# Reading a two-helix minibinder on a carrier domain, one swap at a time

The target is the Carrier domain-containing protein from Thalassobaculum, possibly just one domain of it. Carrier domains shuttle covalently attached intermediates between the active sites of larger enzyme systems.

Target sequence: MSAERFETVCAVVAETLDVDRAEIDADTCSATLPLWDSLAHLMIINAVEKRFDIVLPRRDAYTVRNVGELAGLVDRQLATGA

The starting design is a 64-residue minibinder, and it is the first current lead.

Starting design: SLEEALEELLEAAEAVSRAIRFLRRSGGPDPEVLRALEEMRPGLKAAVRAVIRRMEREEEEEEN

This is the structural model for those sequences.
């Protein structure tokens, strides 16, 4: 996983939640940011899919636990060419 | 399709969030307007959940 890809995922998350980029790291999740509720989670997935022009497997996308897992899922989807 | 409807609902939720943000940052929001927008969020959340549940049912029907 490239640092550039990880940074892009973090930027999308920060923009979607309207928080400072500095508040986002790989461990960021709903437990560390109350603004990240179930609706926000889906908004983040939608924004990531648009940014990378990909479709994430829905079950995997809905169950990622933090930004690091989300970035990993994105990286895997791009690697399969899907 | 349900997938297109979901995307549109998520875009609408983002637009509502942006409007709330602008009103808060403008420093002079009418409390009634801000409250009306904030009250939309639970409805959007419920609609998104309903669409997702329907999409999951259709996927199960196709697998069987």
């Amino acid at each position: 996983m490239s640092a550039e890809r990880f940074e892009t995922v973090c930027a999308v998350v920060a923009e979607t939640l309207d928080v400072d980029r500095a508040e986002i790291d790989a461990d960021t999740c709903s437990a560390t940011l109350p603004l990240w509720d179930s609706l926000a989670h889906l908004m983040i997935i939608n924004a990531v899919e648009k940014r990378f022009d990909i479709v994430l497997p829905r079950r995997d996308a809905y169950t990622v636990r933090n930004v690091g897992e989300l970035a990993g899922l994105v990286d895997r989807q791009l690697a399969t060419g899907a | 399709s349900l997938e297109e409807a979901l995307e549109e609902l998520l875009e609408a939720a983002e637009a509502v969030s942006r409007a709330i943000r602008f009103l808060r940052r403008s420093g002079g929001p009418d409390p009634e307007v801000l409250r009306a927008l904030e009250e939309m969020r639970p409805g959007l959340k419920a609609a998104v959940r309903a669409v997702i549940r329907r999409m999951e049912r259709e996927e199960e029907e196709e697998e069987n």

Two binder helices sit across a patch of the target with a greasy middle and charged edges. In the middle, the binder's Leu10, Ala13 and Ile52 cover the target's Leu39, Leu42, Met43 and Tyr62. At one edge the binder's Glu7 and Glu11 pair with the target's Lys50, and Glu3 and Glu59 pair with its Arg58. At the other edge the charges flip: binder Arg21 and Arg25 face target Asp18, binder Arg41 faces target Asp37, and binder Lys45 bonds to target Ser38.

Everything below is computed, not measured: a structure prediction model's score for the interface, rather than any assay, decides how each candidate is labelled. Whether any of these designs really binds is unknown.

## Charged edges and greasy middle

The first candidate is p.Arg25Lys/p.Glu59Arg, one swap near the end of helix 1 and one late in helix 2. It would seem that this pair leaves predicted affinity for the target lower, so the current lead stays. In the lead, Arg25 forms a salt bridge with target Asp18 and Glu59 forms one with target Arg58. The model finds no placement it trusts for the variant, so the new contacts can't be read. A likely factor is charge: Arg59 would put a positive group beside the target's own arginine. Lys25 keeps its charge, and its share of the result can't be separated.

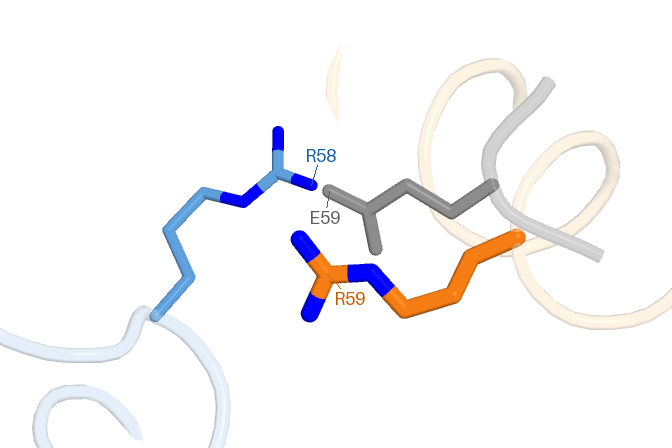
Close-up of p.Glu59Arg near target Arg58, with the old side chain in gray, the new one in orange and the target's residues in blue. The close-ups each come from a single predicted structure, whose polar contacts are dashed; the text counts only contacts that most of the models share.

Next comes p.Leu6Phe/p.Glu7Arg/p.Leu10Lys/p.Met55Leu, three swaps on helix 1 and one on helix 2. Predicted binding strength for this variant seems far lower than for the current lead, which is kept. Before the change, Leu10 nestles against target Leu42, Met43 and Asn46, Glu7 pairs with Lys50, Met55 rests on Arg58, and Leu6 only grazes Tyr62. Afterward the predicted pose is too uncertain to interpret. Plausibly, Lys10 brings charge into a greasy spot while Arg7 faces a lysine of like charge, though four swaps together can't be ranked.

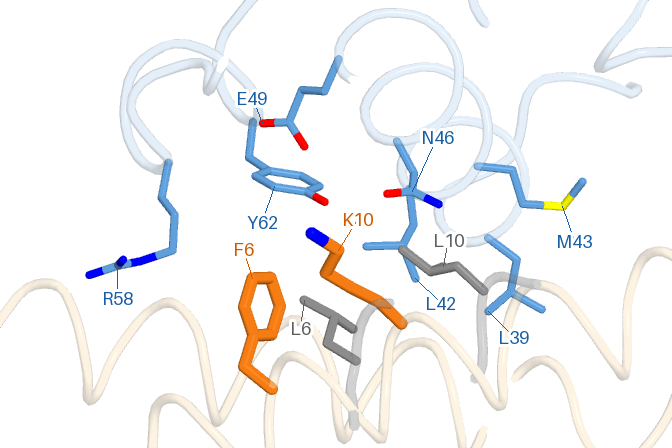
Close-up of p.Leu10Lys and p.Leu6Phe, with target residues including Leu42, Met43, Asn46 and Tyr62.

The next candidate, p.Arg41Pro/p.Val48Ile/p.Ile52Thr/p.Glu56Leu, changes helix 2 only. For binding to the target, this set is predicted to be very harmful, and the lead is unchanged. Arg41 had held target Asp37 and lain against Leu39, Val48 had also met Leu39, and Ile52 had covered Leu42 and Tyr62; Glu56 had no steady contact. The variant has no reliable pose. One reasonable inference is that proline can't replace arginine's charge, and threonine is a more polar partner than isoleucine for the greasy patch. Which swap matters most stays open.

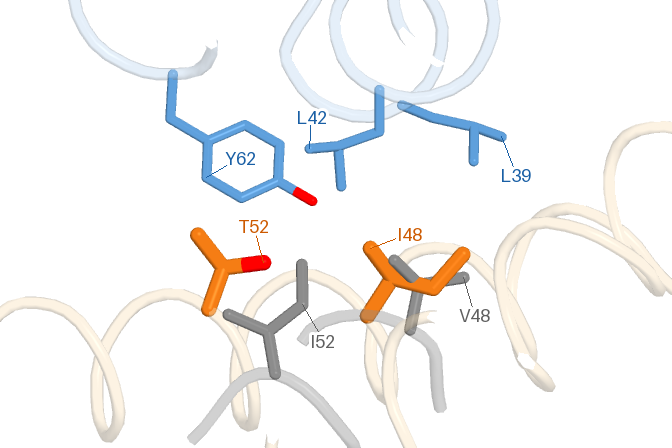
Close-up of p.Ile52Thr and p.Val48Ile, with target Leu39, Leu42 and Tyr62.

Then there is p.Leu10Ile/p.Lys45His, one swap on each helix. The predicted affinity of this variant, set against the current lead, comes out far behind, so nothing carries forward. Leu10 is the residue on Leu42, Met43 and Asn46; Lys45 bonds to target Ser38 and lies along Leu39. Again the model can't place the variant with confidence. Isoleucine is as greasy as leucine but differently branched, so shape may matter at 10, while histidine is shorter than lysine and less reliably charged. The pair doesn't say which effect dominates.

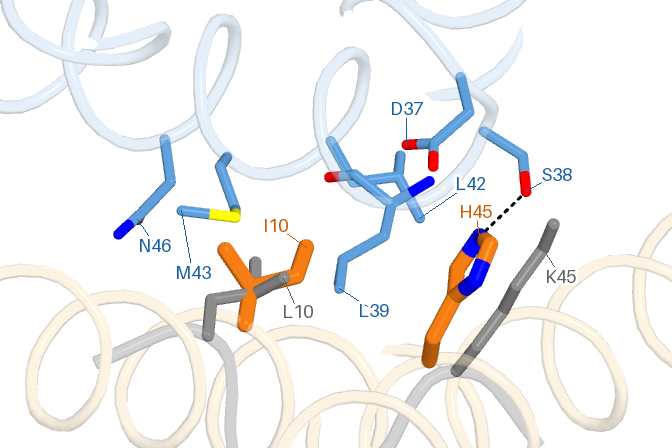
Close-up of p.Leu10Ile and p.Lys45His, with target residues including Ser38, Leu39, Leu42 and Met43.

## The Met43 and Lys50 side of helix 1

The candidate p.Glu14Thr/p.Arg57Glu puts a smaller side chain mid-helix 1 and reverses a charge late in helix 2. It appears to improve predicted binding to the target, and both swaps enter the current lead. Glu14 had leaned on target Met43; Thr14 makes only a light touch there. Residue 57 has no steady target contact before or after. Dropping a charge beside a greasy methionine is a sensible partial explanation, but the contacts say nothing about position 57, and the two swaps aren't separated.

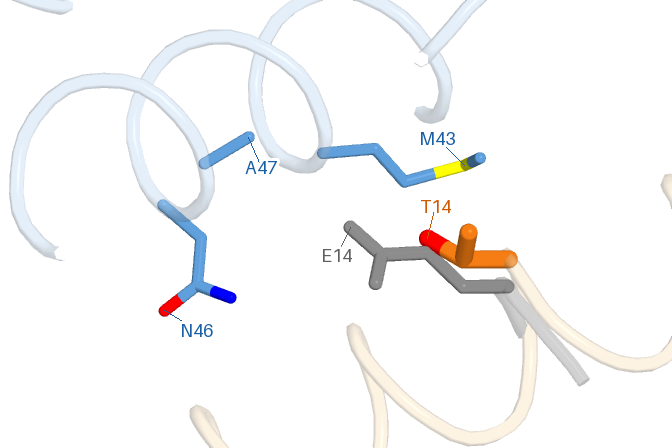
Close-up of p.Glu14Thr near target Met43, Asn46 and Ala47.

On that lead comes p.Glu3Pro/p.Glu7Ser/p.Arg18Lys/p.Met55Ile. Predicted binding after these four swaps is better than that of the current lead, so all four are carried forward. Glu3 had only brushed Arg58 and Pro3 doesn't reach the target. Ser7 now hydrogen-bonds to target Asn46 and Lys50, where Glu7 had merely grazed Asn46. Lys18 gains a hydrogen bond to the backbone of target Glu15, and residue 55 still touches Arg58 lightly. Elsewhere, Arg21 bonds to the backbone of Leu17, and Lys45 trades its Asp37 salt bridge and Leu39 contact for a bond to Ser38, while Val48 loosens from Leu39. The new polar bonds may outweigh those losses, but no single swap earns the credit.

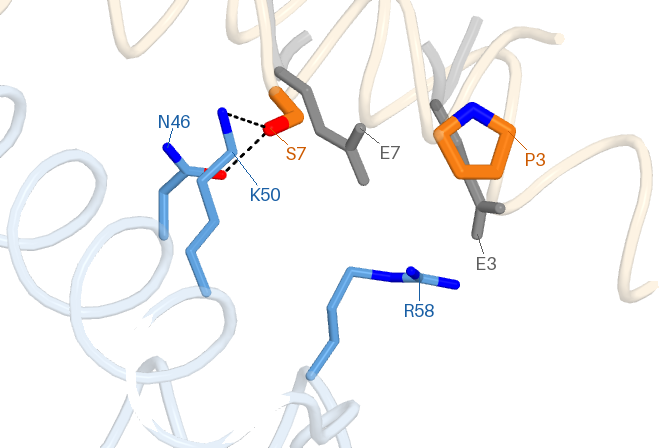
Close-up of p.Glu7Ser and p.Glu3Pro, with target Asn46, Lys50 and Arg58.

## The Asp18 loop and the middle of helix 2

Candidate p.Lys18Met/p.Ile52Ala changes one residue on each helix. It would seem that this leaves predicted affinity for the target far lower; the current lead holds. Met18 loses the bond to the Glu15 backbone, and Ala52 no longer reaches Leu42 or Tyr62. There are compensations, such as Glu11 bonding to target Asn46 and Lys45 regaining its Asp37 salt bridge, yet the prediction still falls. The simplest reading is that methionine lacks lysine's polar end and alanine is too small to fill isoleucine's place, with the shares unresolved.

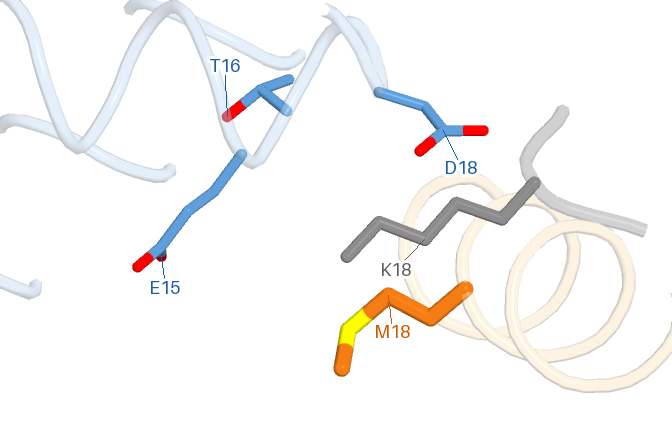
Close-up of p.Lys18Met, with target Glu15, Thr16 and Asp18.

The candidate p.Arg25Tyr/p.Val48Leu follows. Predicted binding strength for this variant seems far lower than for the current lead, and neither swap is kept. Arg25 had been paired with target Asp18, while Val48 had only light contact with Leu39 and Leu42. The model doesn't commit to a pose for the new version. Tyrosine has no positive charge to offer the aspartate, which probably hurts; whether the bulkier Leu48 adds to the problem can't be told from this pair.

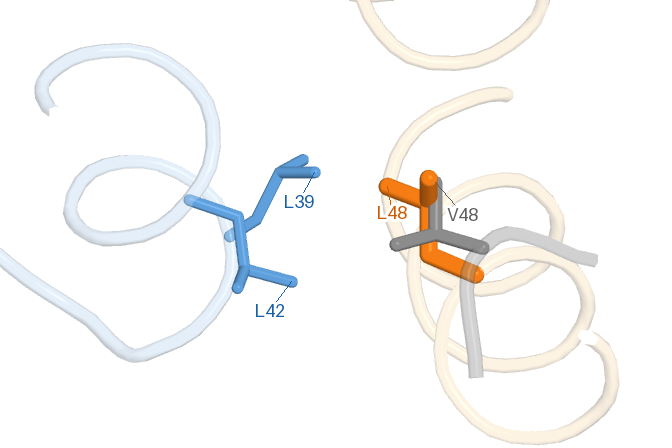
Close-up of p.Val48Leu, with target Leu39 and Leu42.

Now a single swap, p.Ser26Asn, where helix 1 ends. For binding to the target, it is predicted to be beneficial, and Asn26 joins the current lead. Neither the serine nor the asparagine has a steady target contact. The only listed changes are losses at Arg21, which gives up its bond to the Leu17 backbone and its packing against Asp18. The contacts therefore don't explain the gain.

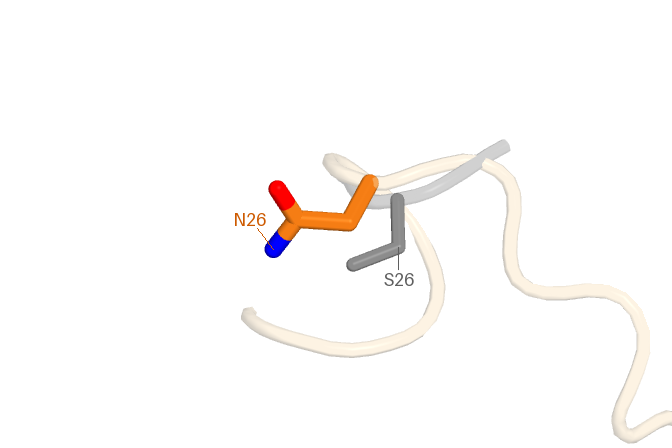
Close-up of p.Ser26Asn, with no target residue close enough to be drawn.

## The Asn46–Lys50 edge and the far end of helix 2

Candidate p.Glu11Asp/p.Val48Ala shortens a side chain on each helix. The predicted affinity of this variant, set against the current lead, comes out ahead, and both swaps stay. Asp11 keeps the salt bridge with target Lys50 and adds a hydrogen bond to Asn46. Ala48 still brushes Leu42 but leaves Leu39, which Lys45 now covers. Ser17 settles against Met43 as Leu10 moves off it. Keeping the negative charge while gaining a polar partner is a fair inference for position 11, though the pair doesn't isolate it.

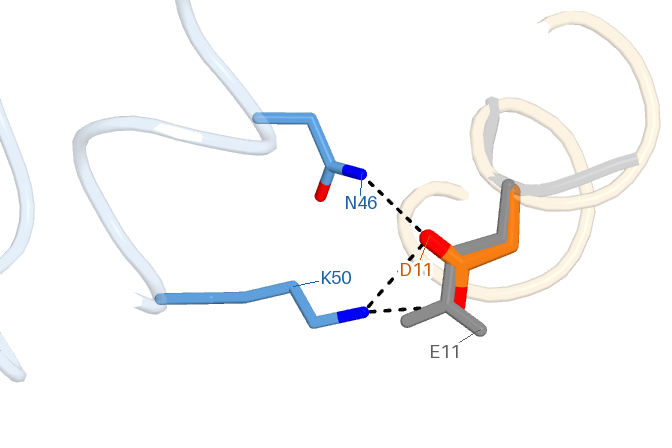
Close-up of p.Glu11Asp, with target Asn46 and Lys50.

Another single swap, p.Glu56His, sits late in helix 2. It appears to impair predicted binding to the target, so Glu56 remains in the current lead. The glutamate lightly touches target Arg58 and Tyr62; the histidine has no steady contact. Losing a negative charge near an arginine is the likely reason, and here no second swap confuses the picture.

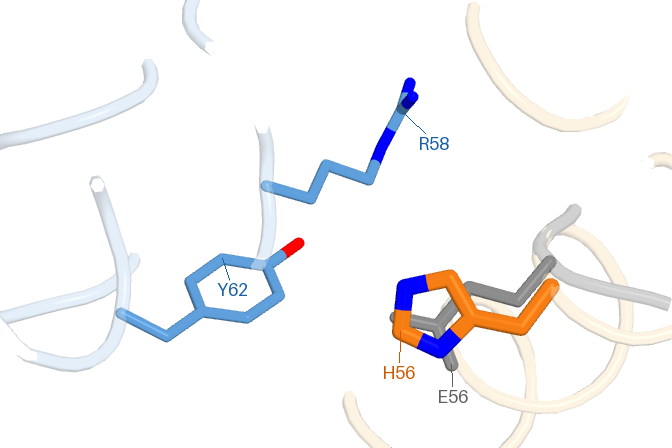
Close-up of p.Glu56His, with target Arg58 and Tyr62.

## Thr16, Met43 and the two arginine neighborhoods

The candidate p.Thr14Ile/p.Arg41Glu touches both helices. Predicted binding after these swaps is much worse than that of the current lead, which carries on unchanged. Thr14 had made light contact with target Thr16 and Met43, while Arg41 had paired with Asp37 and lain on Leu39. No dependable pose emerges for the variant. Glu41 would set negative against negative at Asp37, a probable source of trouble, but Ile14 may contribute too.

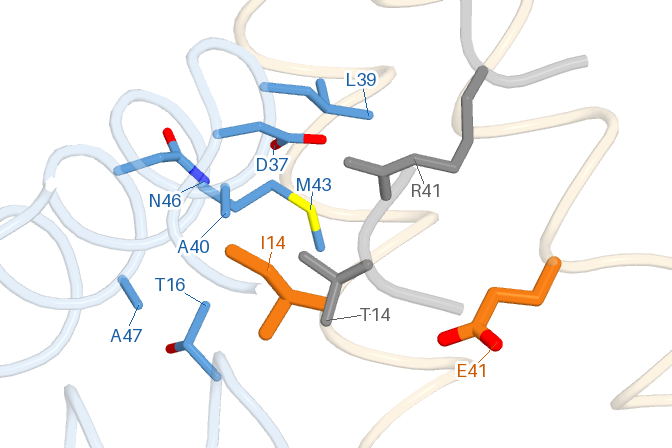
Close-up of p.Thr14Ile and p.Arg41Glu, with target residues including Thr16, Asp37, Leu39 and Met43.

Next is p.Thr14Leu/p.Ile55Trp, two larger greasy side chains. It would seem that they leave predicted affinity for the target far lower, and both are dropped. This one is instructive because the model does place them: Leu14 packs against Thr16 and Met43, and Trp55 lies on Arg58. Meanwhile Lys18 loses its bond to the Glu15 backbone, and Arg21 swaps its Asp18 backbone bond and Leu35 contact for the Thr16 backbone and the side of Asp18. Perhaps the added bulk disturbs the polar contacts nearby; more contact at the swapped positions clearly doesn't guarantee a better prediction.

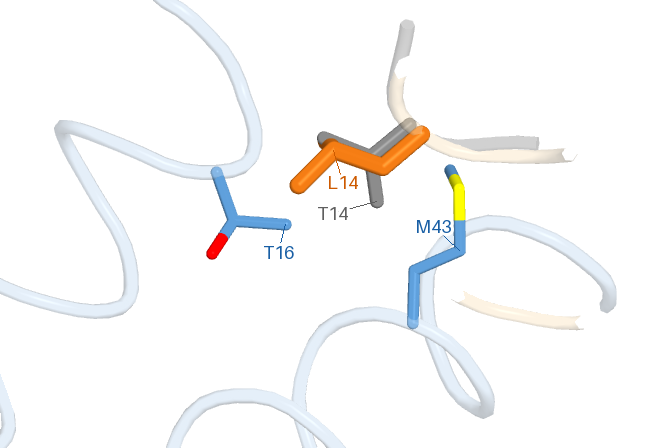
Close-up of p.Thr14Leu, with target Thr16 and Met43.

Candidate p.Arg21Asn/p.Ile55Thr comes after it. Predicted binding strength for this variant seems lower than for the current lead, so Arg21 and Ile55 stay. Arg21 had bonded to the Asp18 backbone and packed on Leu35. Asn21 bonds to the Leu17 backbone instead and loses both. Thr55 grazes Arg58 just as Ile55 did. Asparagine is shorter and uncharged beside an acidic loop, which plausibly accounts for some of the drop.

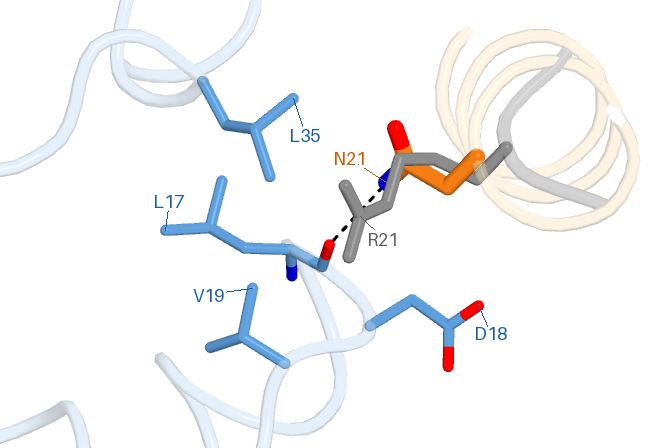
Close-up of p.Arg21Asn, with target Leu17, Asp18, Val19 and Leu35.

## The quieter face of helix 2

The candidate p.Ala36Arg/p.Arg49Val alters two helix 2 positions. For binding to the target, the pair is predicted to be beneficial, and both swaps enter the current lead. Neither position has a steady target contact, before or after. The one listed gain is Lys45 packing against Ser38, in addition to the bond it already makes there. That is thin evidence for a cause, so the improvement is best left unexplained.

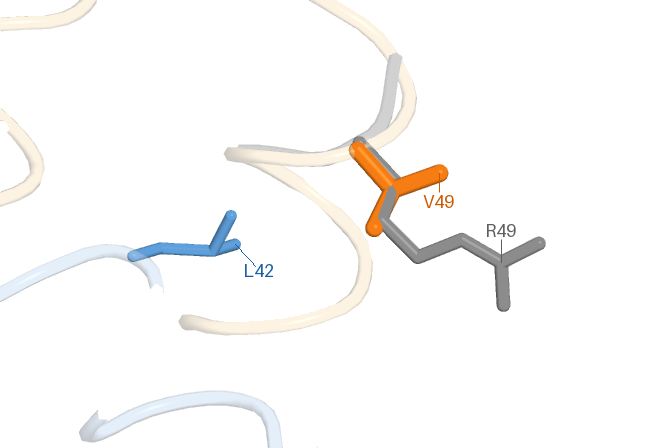
Close-up of p.Arg49Val, with target Leu42.

A lone swap follows, p.Ala46Val, in the same helix. The predicted affinity of this variant, set against the current lead, comes out about even, and the lead keeps Ala46. Neither side chain has a steady target contact, and no other contact changes. A slightly larger greasy residue seems tolerated here, which fits a position that doesn't face the target.

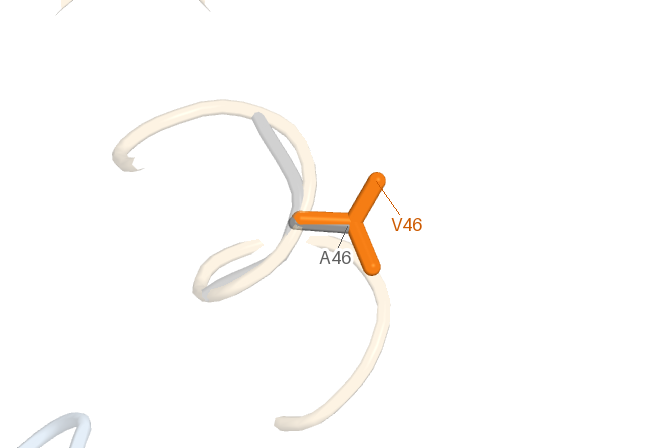
Close-up of p.Ala46Val, with no target residue close enough to be drawn.

## Leu10, the Asp18 loop and the Ser38 corner

Candidate p.Leu10Ile/p.Ile55Asn brings isoleucine to position 10 again, with a different partner. It appears to strongly impair predicted binding to the target, and the lead stands. Leu10 now rests on Leu42 and Asn46, and Ile55 touches Arg58 lightly; the variant's own pose is not trustworthy. The repeat strengthens the suspicion that leucine's shape suits this pocket, but both isoleucine candidates carry a second swap.

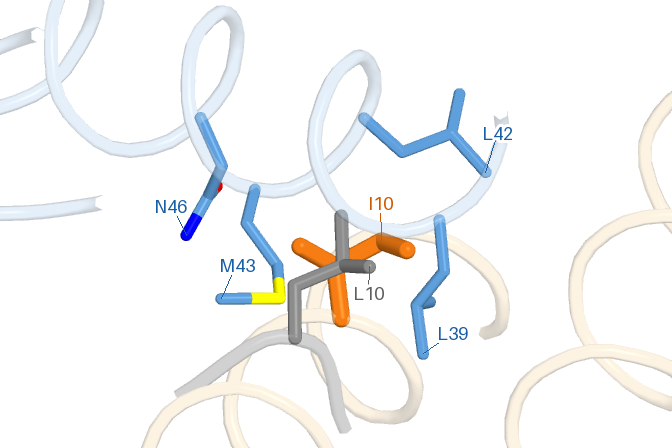
Close-up of p.Leu10Ile, with target Leu39, Leu42, Met43 and Asn46.

Then comes p.Leu10Val/p.Lys18Tyr/p.Arg21Trp/p.Arg41Phe. Predicted binding after these four swaps is far worse than that of the current lead, and none is retained. In the lead, Lys18 bonds to the Glu15 backbone, Arg21 to the Asp18 backbone, and Arg41 pairs with Asp37, while Leu10 covers Leu42 and Asn46. The model offers no settled arrangement in exchange. Three positive charges vanish next to an acidic edge, a likely large part of the loss, though not one that can be divided up.

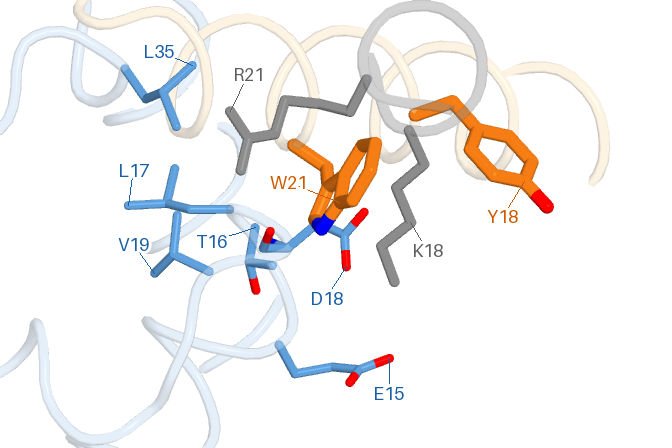
Close-up of p.Arg21Trp and p.Lys18Tyr, the variant laid onto the earlier design's pose, with target residues including Glu15, Asp18 and Leu35.

Finally, p.Leu44Asp/p.Lys45Phe changes two neighbors early in helix 2. It would seem that this leaves predicted affinity for the target far lower, so the current lead is unchanged. Leu44 only brushes Leu39, whereas Lys45 bonds to Ser38 and packs on both Ser38 and Leu39. The replacement has no credible pose. Phenylalanine can't make lysine's polar bond, and Asp44 adds a negative charge near Asp37; either could matter.

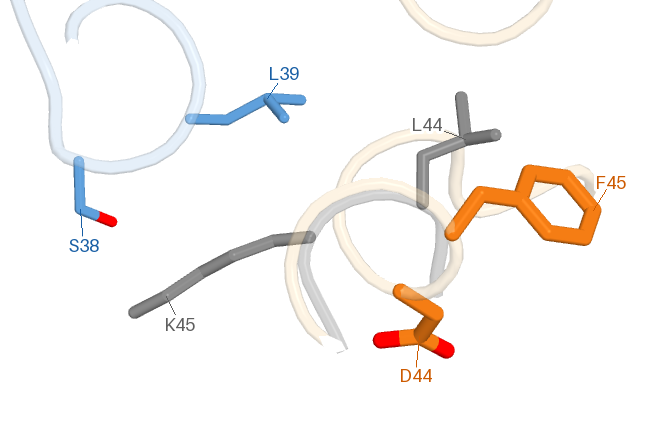
Close-up of p.Lys45Phe and p.Leu44Asp, the variant laid onto the earlier design's pose, with target Ser38 and Leu39.

The overall best is therefore the lead that gained p.Ala36Arg/p.Arg49Val, and its predicted binding is far better than the starting design's.

Final design: SLPEALSELLDAATAVSKAIRFLRRNGGPDPEVLRRLEEMRPGLKAAAVAVIRRIEEEEEEEEN

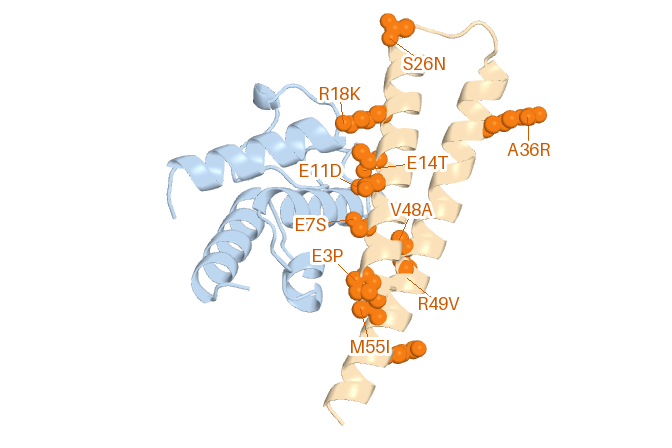
The whole final complex, target in pale blue and binder in pale orange, with side chains that differ from the start shown as orange spheres.

## What this target wants from a binder

The predictions favor a greasy center with charges matched at each edge. Leu10 and Ile52 carry the center against Leu42, with Ile52 also on Tyr62. Lysine, isoleucine and valine at 10, and threonine and alanine at 52, all appear in candidates that fall far behind, though always with other swaps.

Facing Glu15, Asp18 and Asp37, the binder wants long, positive side chains: Lys18, Arg21, Arg25, Arg41 and Lys45. Every uncharged or acidic replacement tried at these positions sits in a losing candidate. Facing Lys50 and Arg58 it wants acids, with Asp11 and Glu59 in salt bridges and Glu56 backed by a swap tested alone. Ser7 shows that a small polar residue can also serve near Asn46.

Size needs restraint. Thr14 and Ala48 belong to improved leads, while larger greasy residues there come with large predicted losses. Ile55 is similar: leucine, tryptophan, threonine and asparagine all occur in weaker candidates, but never alone.

Avoid reversing charges at the edges, polar or undersized residues in the center, and bulk added merely to gain contact. Keep some humility too: Asn26 helps in the predictions without touching the target, and contacts alone don't say why.